# Substitutions in a minibinder against a Devosiaceae TfoX N-terminal domain-containing protein

A loop phenylalanine, next to a methionine on a strand, marked the binding site on the target, a TfoX N-terminal domain-containing protein from Devosiaceae. The binder was a helical miniprotein of 69 residues.

Target sequence: MKTAARSSTLDHLVDRIRLLLEGDPRISEKQMFGGLTFLLNGHILVGCKKDGRILLSVGREHNDAALARPGATQMMHRDRPMTGFVWIDADAIEDDDDLADWVRTAERWVAQMPIEAPKPARRAAKPRKTPATR

Starting binder sequence: MSEREGFALLFRLVEYYGLTEDEYFDLMYNLQEGAFTRRDYRVLRRARRKATPRFRRRLRRLMRSRPPR

Here is the predicted structure of the unmutated complex.
């Protein structure tokens, strides 16, 4: 007997963002922490949670502007702000246009970062036994 | 190592080397603060033991750029 309530919420959120980012070769996905994170050129772009919230990388410079928008709250860790990362409530992204606006905001910031991920061995990579491939 | 490169590297630690959520967020926060704690160093050294040589080199650069508090 399997309840899909939280799975379905996460899966639907992920599918919405997949459609939004469809066809962009810079995008990759990683499953972790029981949710799914989208990466842009190897950098955290948006993290999807089972409860329908998203975590956005907006950058420290844009943190306060993001918090001024409805449904955004400061990411906190041990009661201290993690500046540059914001939570967006599920209610605030029910509309696809609102979700797109938030993802685009994060994309603008994250696209300024250096390209991070090398290609191969992207999943479950084991330690290499010979570092001198060159 | 820049804060942006550091965030990307920490994310890969979760993906490949099995950090707990608390360990990951402690590292992210302390990366922003410019210094890792001794506990952070233990976590990073644990991950480094299992890392490929190339990734291990990047981890050492990160640790050196964020000296312990």
């Amino acid at each position: 007997m399997k309840t899909a309530a939280r799975s379905s919420t996460l899966d639907h959120l992920v599918d919405r963002i997949r459609l939004l980012l469809e066809g962009d070769p810079r995008i990759s996905e990683k499953q972790m922490f029981g949710g799914l994170t989208f990466l842009l050129n190897g950098h955290i772009l948006v993290g999807c949670k089972k409860d329908g919230r998203i975590l956005l990388s907006v950058g420290r410079e844009h943190n306060d502007a993001a918090l001024a928008r409805p449904g955004a709250t400061q990411m906190m860790h041990r009661d201290r702000p993690m500046t540059g990362f914001v939570w967006i409530d599920a209610d605030a992204i029910e509309d696809d246009d609102d979700l797109a606006d938030w993802v685009r905001t994060a994309e603008r910031w994250v696209a300024q970062m250096p390209i991070e991920a090398p290609k191969p061995a992207r999943r479950a990579a084991k330690p290499r036994k010979t570092p001198a491939t060159r | 190592m820049s804060e942006r490169e550091g965030f990307a590297l920490l994310f890969r630690l979760v993906e490949y080397y099995g950090l707990t959520e608390d360990e990951y967020f402690d590292l992210m926060y302390n990366l922003q603060e410019g210094a890792f704690t001794r506990r952070d160093y233990r976590v990073l050294r644990r991950a480094r033991r299992k890392a490929t040589p190339r990734f291990r080199r990047r981890l050492r650069r990160l640790m050196r750029s964020r000296p312990p508090r």

That phenylalanine, target F33, met both of the binder's first two helices. Each round applied one or more substitutions to the best design so far and was judged against it. All structures and outcomes here were computed rather than measured, and remain plausible but unverified.

## 1. F25W

The predicted grip of the F25W variant on the target tightened. On binder helix 2, F25 had rested against target M75 and H77. Tryptophan kept those contacts and also reached L55, M82 and F85, suggesting that its larger ring filled a hydrophobic pocket more completely. Elsewhere, binder R12 gained a salt bridge to target E116. F25W was carried forward.

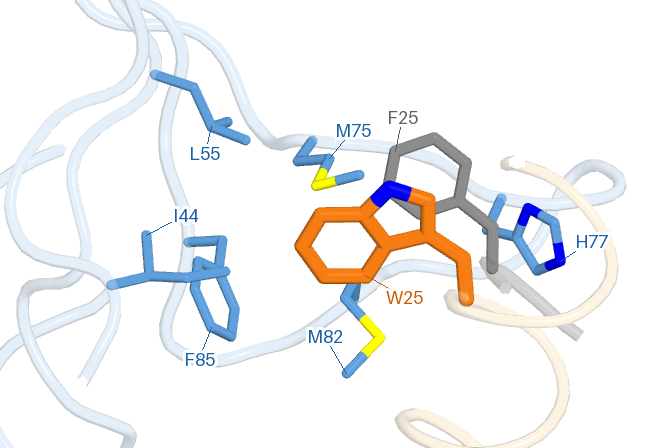
F25W among target I44, L55, M75, H77, M82 and F85, with the old side chain gray, the new one orange and target residues blue. The close-ups each come from a single predicted structure, whose polar contacts are dashed; the text goes by what most predictions agree on, which may be fewer bonds.

## 2. E3Q

What E3Q produced was weaker predicted binding. E3, near the start of binder helix 1, had formed a salt bridge with target R60, whereas glutamine only grazed that arginine. The two side chains are similar in size, so the lost negative charge was the likely cause. E3 was retained.

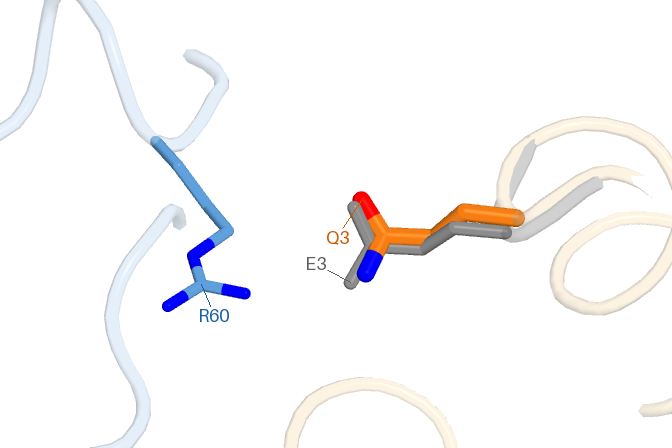
E3Q beside target R60, with the old binder laid onto the new pose.

## 3. E3Y/R4F/E5I

Applied to helix 1, E3Y/R4F/E5I was predicted to be detrimental to binding. Y3 offered target R60 a hydrogen bond in place of the salt bridge. F4 lay against target W109, M113 and P114 as arginine had, but lost the hydrogen bond to the Q112 backbone. Binder position 5 had little contact before or after. The loss of charge at position 3 echoed round 2, although its share could not be separated, and the set was dropped.

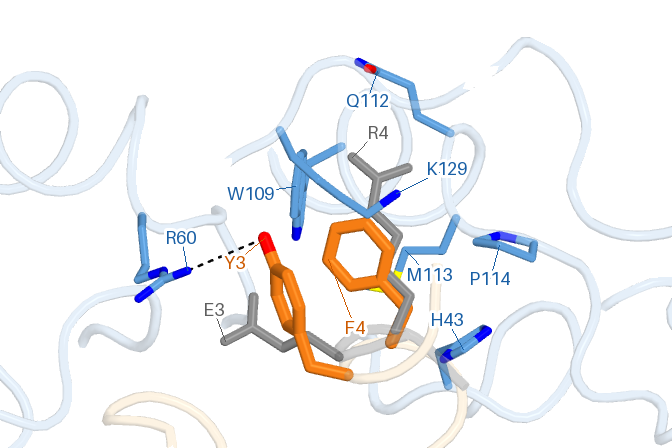
R4F and E3Y with target residues including R60, W109, Q112, M113 and P114.

## 4. E15K/L19G/D22E

Checked computationally, E15K/L19G/D22E looked like a downgrade. Binder K15 stayed against target K30 and reached L39, while binder E22 gained a salt bridge to target R78. Position 19, in a binder loop, had no lasting contact in either form. Placing lysine beside lysine, or loosening the loop with glycine, may have outweighed the new salt bridge. None of the three was kept.

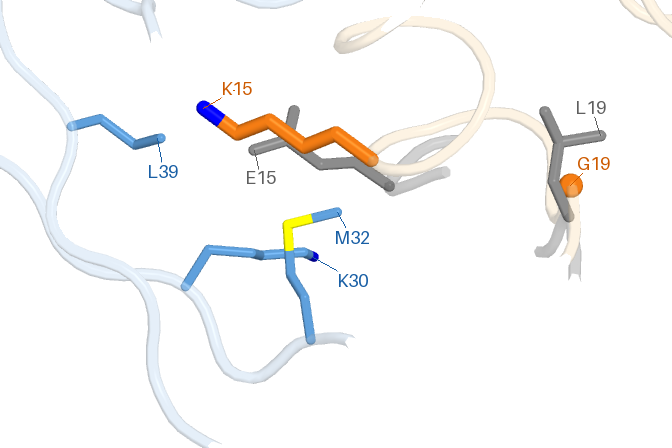
E15K and L19G with target K30, M32 and L39.

## 5. E21R/D22M

The modelled grip of the E21R/D22M variant neither tightened nor loosened. On binder helix 2, R21 leaned on target F33 as glutamate had, and M22 settled against target H77 and R78, which aspartate had only brushed. Binder R12, however, lost its salt bridge to target E116. Gains and losses may have cancelled, and the best design so far was unchanged.

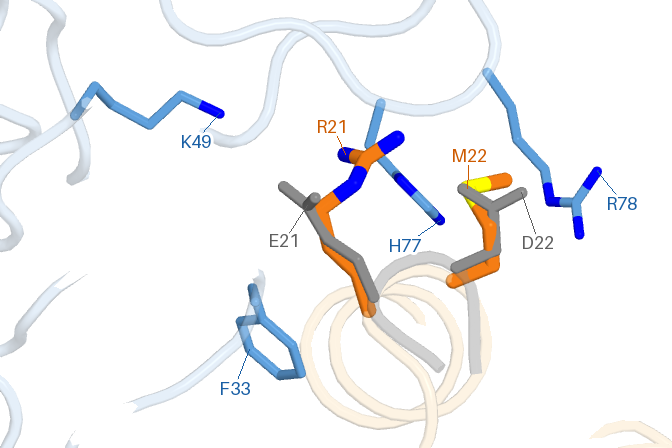
D22M and E21R with target F33, K49, H77 and R78.

## 6. Y41M

What Y41M produced in the model was essentially unaltered binding. Neither tyrosine nor methionine at this position on binder helix 3 made a persistent contact with the target, which probably explained the indifference. The substitution was not adopted in this round.

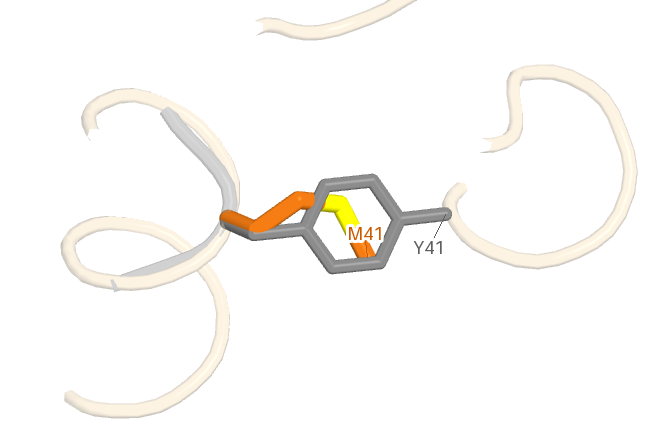
Y41M, with the old binder laid onto the new pose and no target residue near enough to draw.

## 7. E15L

Applied to this binder, E15L was predicted to be beneficial for binding. Leucine, like glutamate, lay against target K30. A lysine has a long hydrocarbon stem, and leucine may have suited it better than either charged residue tried here. One turn away on helix 1, binder F11 gained contacts with target F33 and G42, although binder D26 lost a backbone hydrogen bond to target H77. E15L was carried forward with F25W.

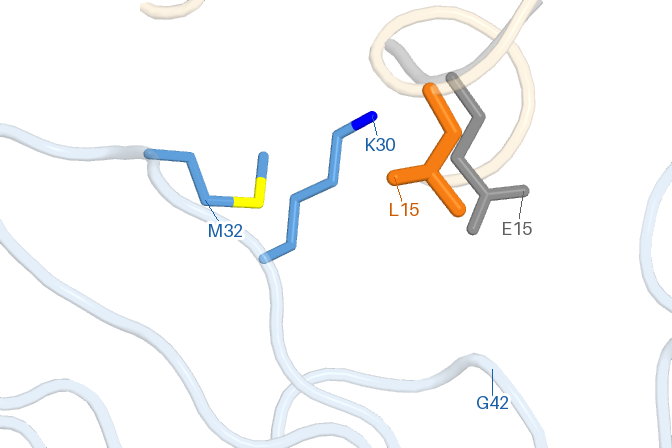
E15L near target K30, M32 and G42, with the old binder laid onto the new pose.

## 8. F11D/M28L/Q32R

In the computed comparison, F11D/M28L/Q32R looked like a step down. Binder F11 had nestled among target M32, F33, L39, G42, H43 and I44, but aspartate reached only H43, to which it hydrogen-bonded. Binder L28 preserved the contacts with target M82 and F85, while R32 brought a positive charge close to target R60. Both the vacated hydrophobic patch and charge repulsion were plausible causes. The set was discarded.

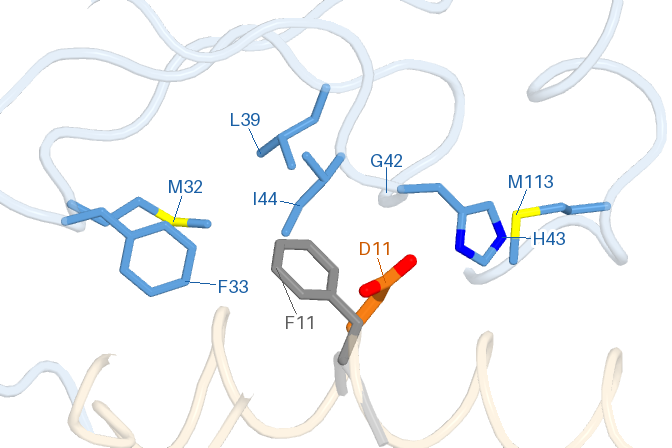
F11D among target M32, F33, L39, G42, H43, I44 and M113.

## 9. D22W/W25V

The predicted grip of the D22W/W25V variant loosened sharply. Binder V25 still touched target F33 and H77 but fell short of I44, L55, M75, M82 and F85. W22 found no stable partner, so a tryptophan one turn earlier on helix 2 did not replace the one removed. Together with round 1, this pointed to an underfilled pocket, though the substitutions were not tested separately. Neither was kept.

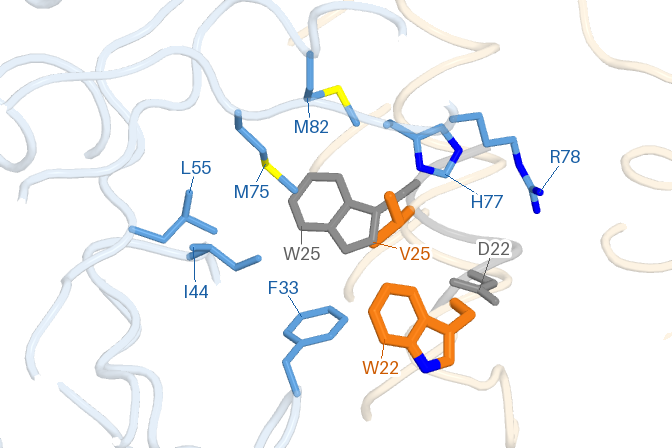
W25V and D22W with target F33, I44, L55, M75, H77, R78 and M82.

## 10. D26T

What D26T produced was about the same predicted binding. Threonine on binder helix 2 preserved the hydrogen bond to target H77 but gave up the contact and salt bridge with R78. Binder D22 gained its own hydrogen bond to H77, so the salt bridge was perhaps compensated for, or simply worth little. D26 stayed.

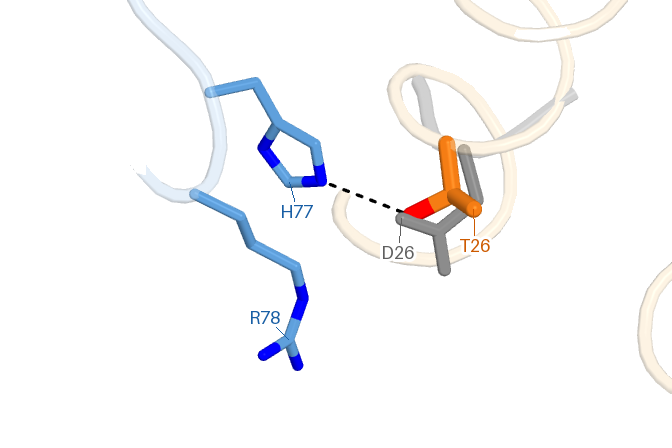
D26T beside target H77 and R78.

## 11. R60A

Applied to binder helix 4, R60A was predicted to be neutral for binding. This arginine, distinct from the target's R60, had no sustained contact across the interface, and neither did alanine. Its charge and length appeared dispensable, but the substitution brought no gain and was not kept.

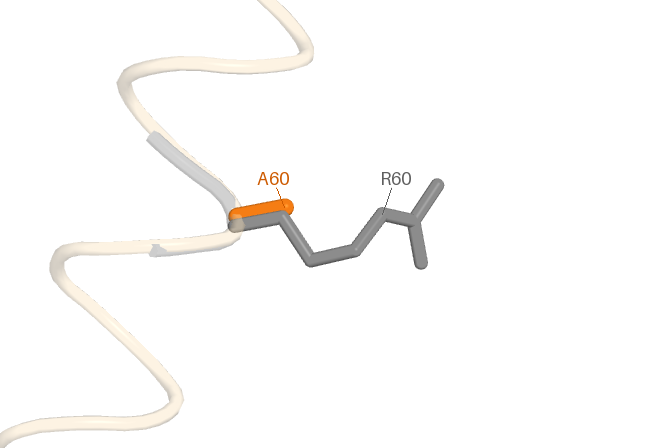
Binder R60A, with no target residue near enough to draw.

## 12. Y16V/D26H/M28I

Once modelled, Y16V/D26H/M28I looked like a downgrade. Binder V16 lost the tyrosine's contact with target K119. H26 gave up target H77 and R78 for a glancing approach to R80, and the β-branched I28 scarcely reached target M82 and F85. Each substitution thinned the interface, so none could be singled out, and all were dropped.

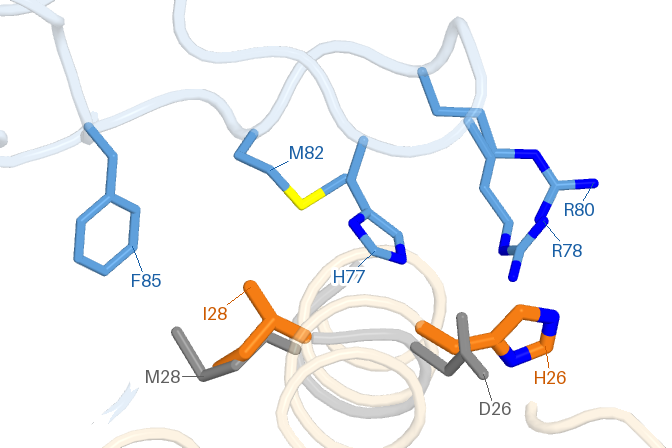
D26H and M28I with target H77, R78, R80, M82 and F85.

## 13. R12M/Y16F/Y24E

The computed grip of the R12M/Y16F/Y24E variant loosened greatly. Binder R12 had held a target loop through a salt bridge to E116 and a hydrogen bond to the A117 backbone, and methionine supplied neither. F16 lost target K119, while E24 kept target F33 but lost I44. The binder also shifted on the target, perhaps because polar and hydrophobic supports were removed together. The set was rejected.

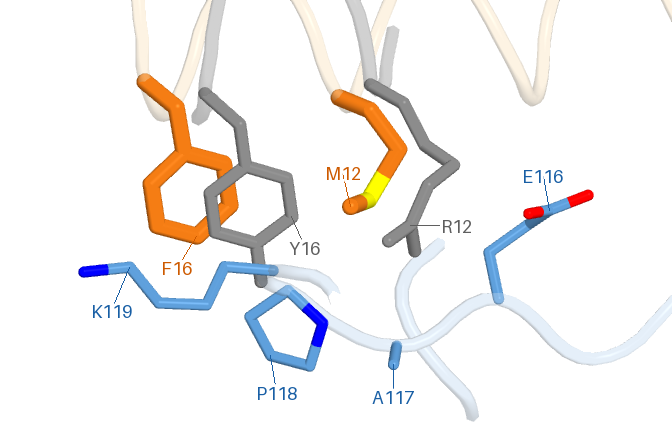
R12M and Y16F with target E116, A117, P118 and K119.

## 14. R4Y/F11Y/R58K

What R4Y/F11Y/R58K produced was much weaker predicted binding. Of the target patch around binder F11, tyrosine retained only G42, and the binder's position shifted. Y4 touched target W109 and P114 but lost M113 and the hydrogen bond to Q112, whereas K58 preserved the salt bridge to target E116. The added hydroxyl at position 11 may have fitted poorly in a largely nonpolar site, although it was not tested alone. Nothing was carried forward.

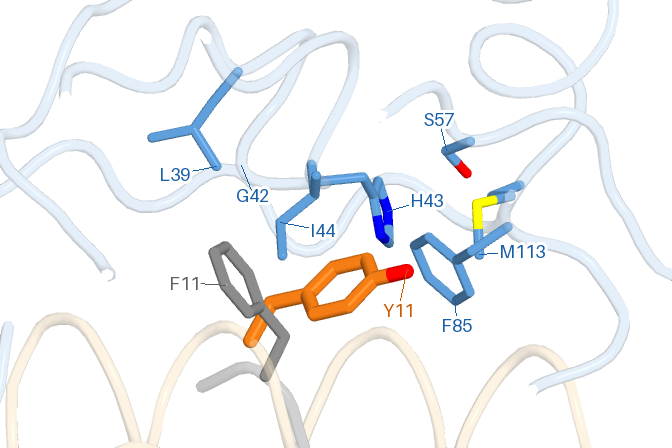
F11Y with target residues including L39, G42, H43 and I44.

## 15. Q32R

Applied alone, Q32R was predicted to be strongly detrimental to binding. Arginine on binder helix 2 kept the glutamine's hydrogen bond to the target T83 backbone, but set its charge beside target R60. Binder R39 also came close to target R78, making repulsion the likely explanation. The penalty exceeded that of round 8, which included Q32R, so the effects did not appear simply additive. Q32 was retained.

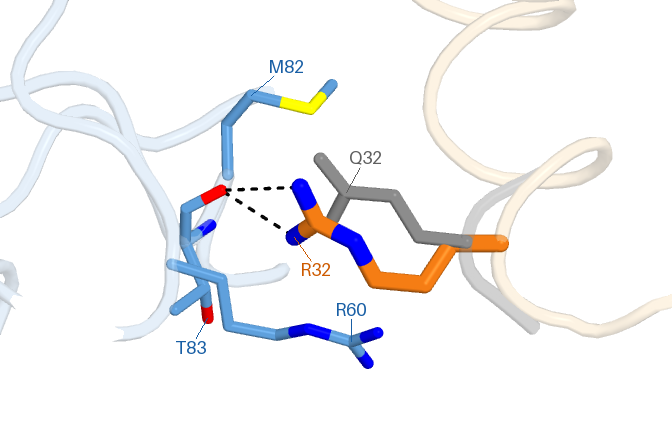
Q32R beside target R60, M82 and T83.

## 16. F11K/V14A

Checked computationally, F11K/V14A looked like a severe downgrade. Binder K11 hydrogen-bonded to the target G42 backbone and touched I44, but lost M32, F33, L39 and H43. A14 exchanged the valine's contact with target M32 for one with F33. Like rounds 8 and 14, this was consistent with a preference for a nonpolar ring at position 11, though each involved other substitutions. The pair was dropped.

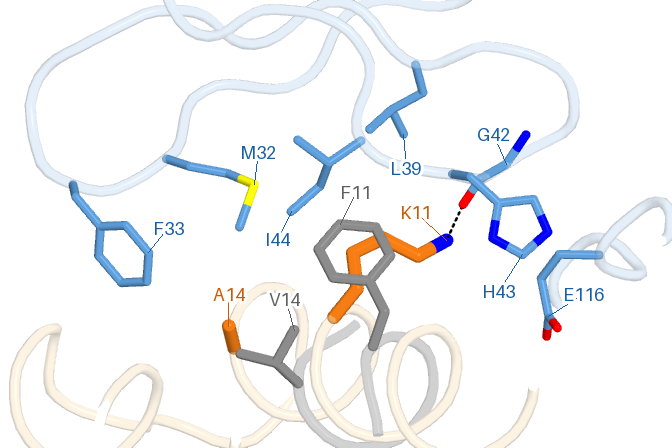
F11K and V14A with target residues including M32, F33, L39, G42, H43 and I44.

## 17. F7Q/Y41M

The predicted grip of the F7Q/Y41M variant tightened. On binder helix 1, F7 had lain against target W109 and M113, and glutamine kept only M113. M41 made no lasting contact and had been neutral in round 6, so F7Q was the likelier contributor. Binder R12 gained a hydrogen bond to the target P118 backbone, but binder R4 lost one to target Q112, and the contacts did not clearly explain the gain. Both substitutions were carried forward.

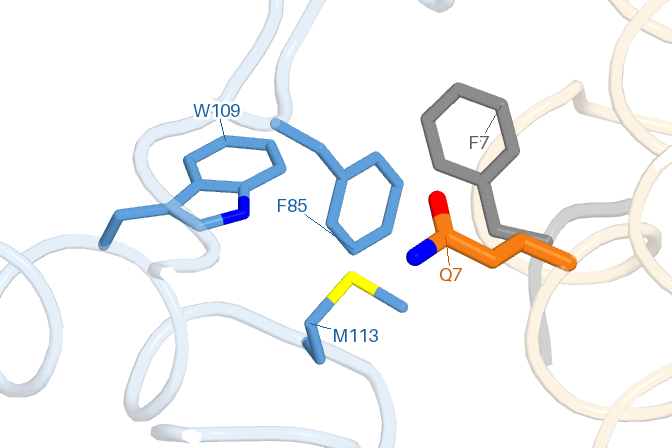
F7Q with target F85, W109 and M113.

## 18. M28L/K50R/R66Y

What M28L/K50R/R66Y produced was tighter predicted binding. Binder M28 had by now touched only target M82, whereas leucine reached F85 as well. On helix 3, R50 only skimmed target R123, to which K50 had made a backbone hydrogen bond, and loop position 66 remained without a stable partner. Binder E3 also settled against target R60. A better hydrophobic fit at position 28 was plausible but was not isolated. All three were kept.

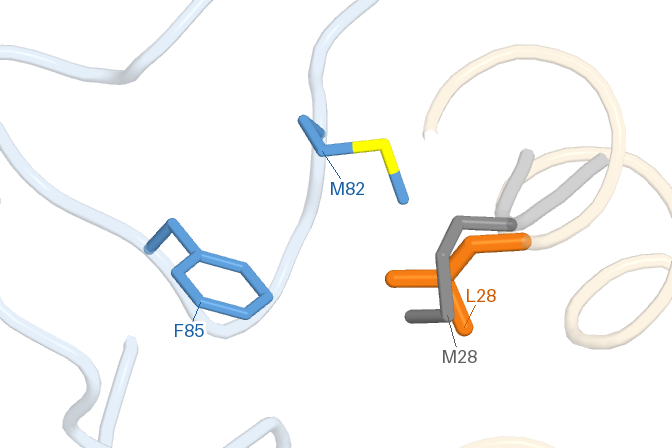
M28L beside target M82 and F85.

## The final design and the target's preferences

The best design overall came from round 18 and carried F7Q/E15L/F25W/M28L/Y41M/K50R/R66Y. It was predicted to bind far better than the start, with a confidently modelled interface.

Final binder sequence: MSEREGQALLFRLVLYYGLTEDEYWDLLYNLQEGAFTRRDMRVLRRARRRATPRFRRRLRRLMRSYPPR

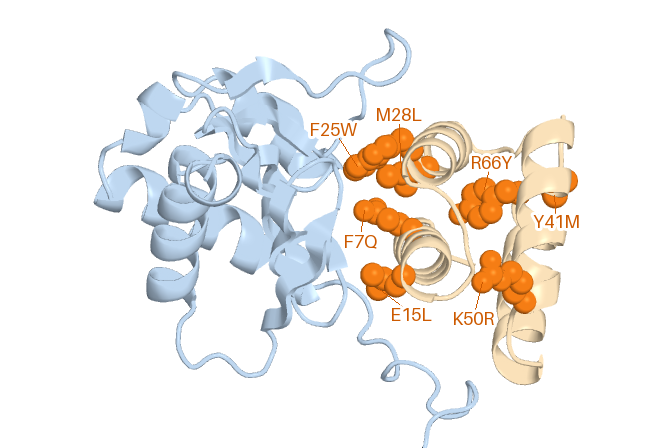
The final complex, with the target pale blue, the binder pale orange and side chains that differ from the start as orange spheres.

The predictions favored an interface built on two aromatic binder residues, both touching target F33. Tryptophan at 25 filled the pocket lined by target L55, M75, M82 and F85, and phenylalanine at 11 covered the patch around target M32, L39 and I44. Variants with a smaller residue at 25 or a more polar one at 11 fared worse. Beside these, leucine was favored at 15 against target K30, and the best design had leucine at 28 against target M82 and F85.

Around this core, the predictions favored glutamate at binder position 3 and neutral glutamine at 32, both facing target R60. The best design also kept R4 against target W109 and M113, R12 and Y16 along the target loop from E116 to P120, and Y24 against target I44, although these were changed only in combination. Binder position 7 did not need an aromatic ring, 26 accepted threonine, and 41 and 60 tolerated the substitutions tried. The predictions weighed most clearly against shrinking or adding polarity to the aromatic anchors, removing the negative charge at position 3, and placing a positive charge at 32 beside target R60.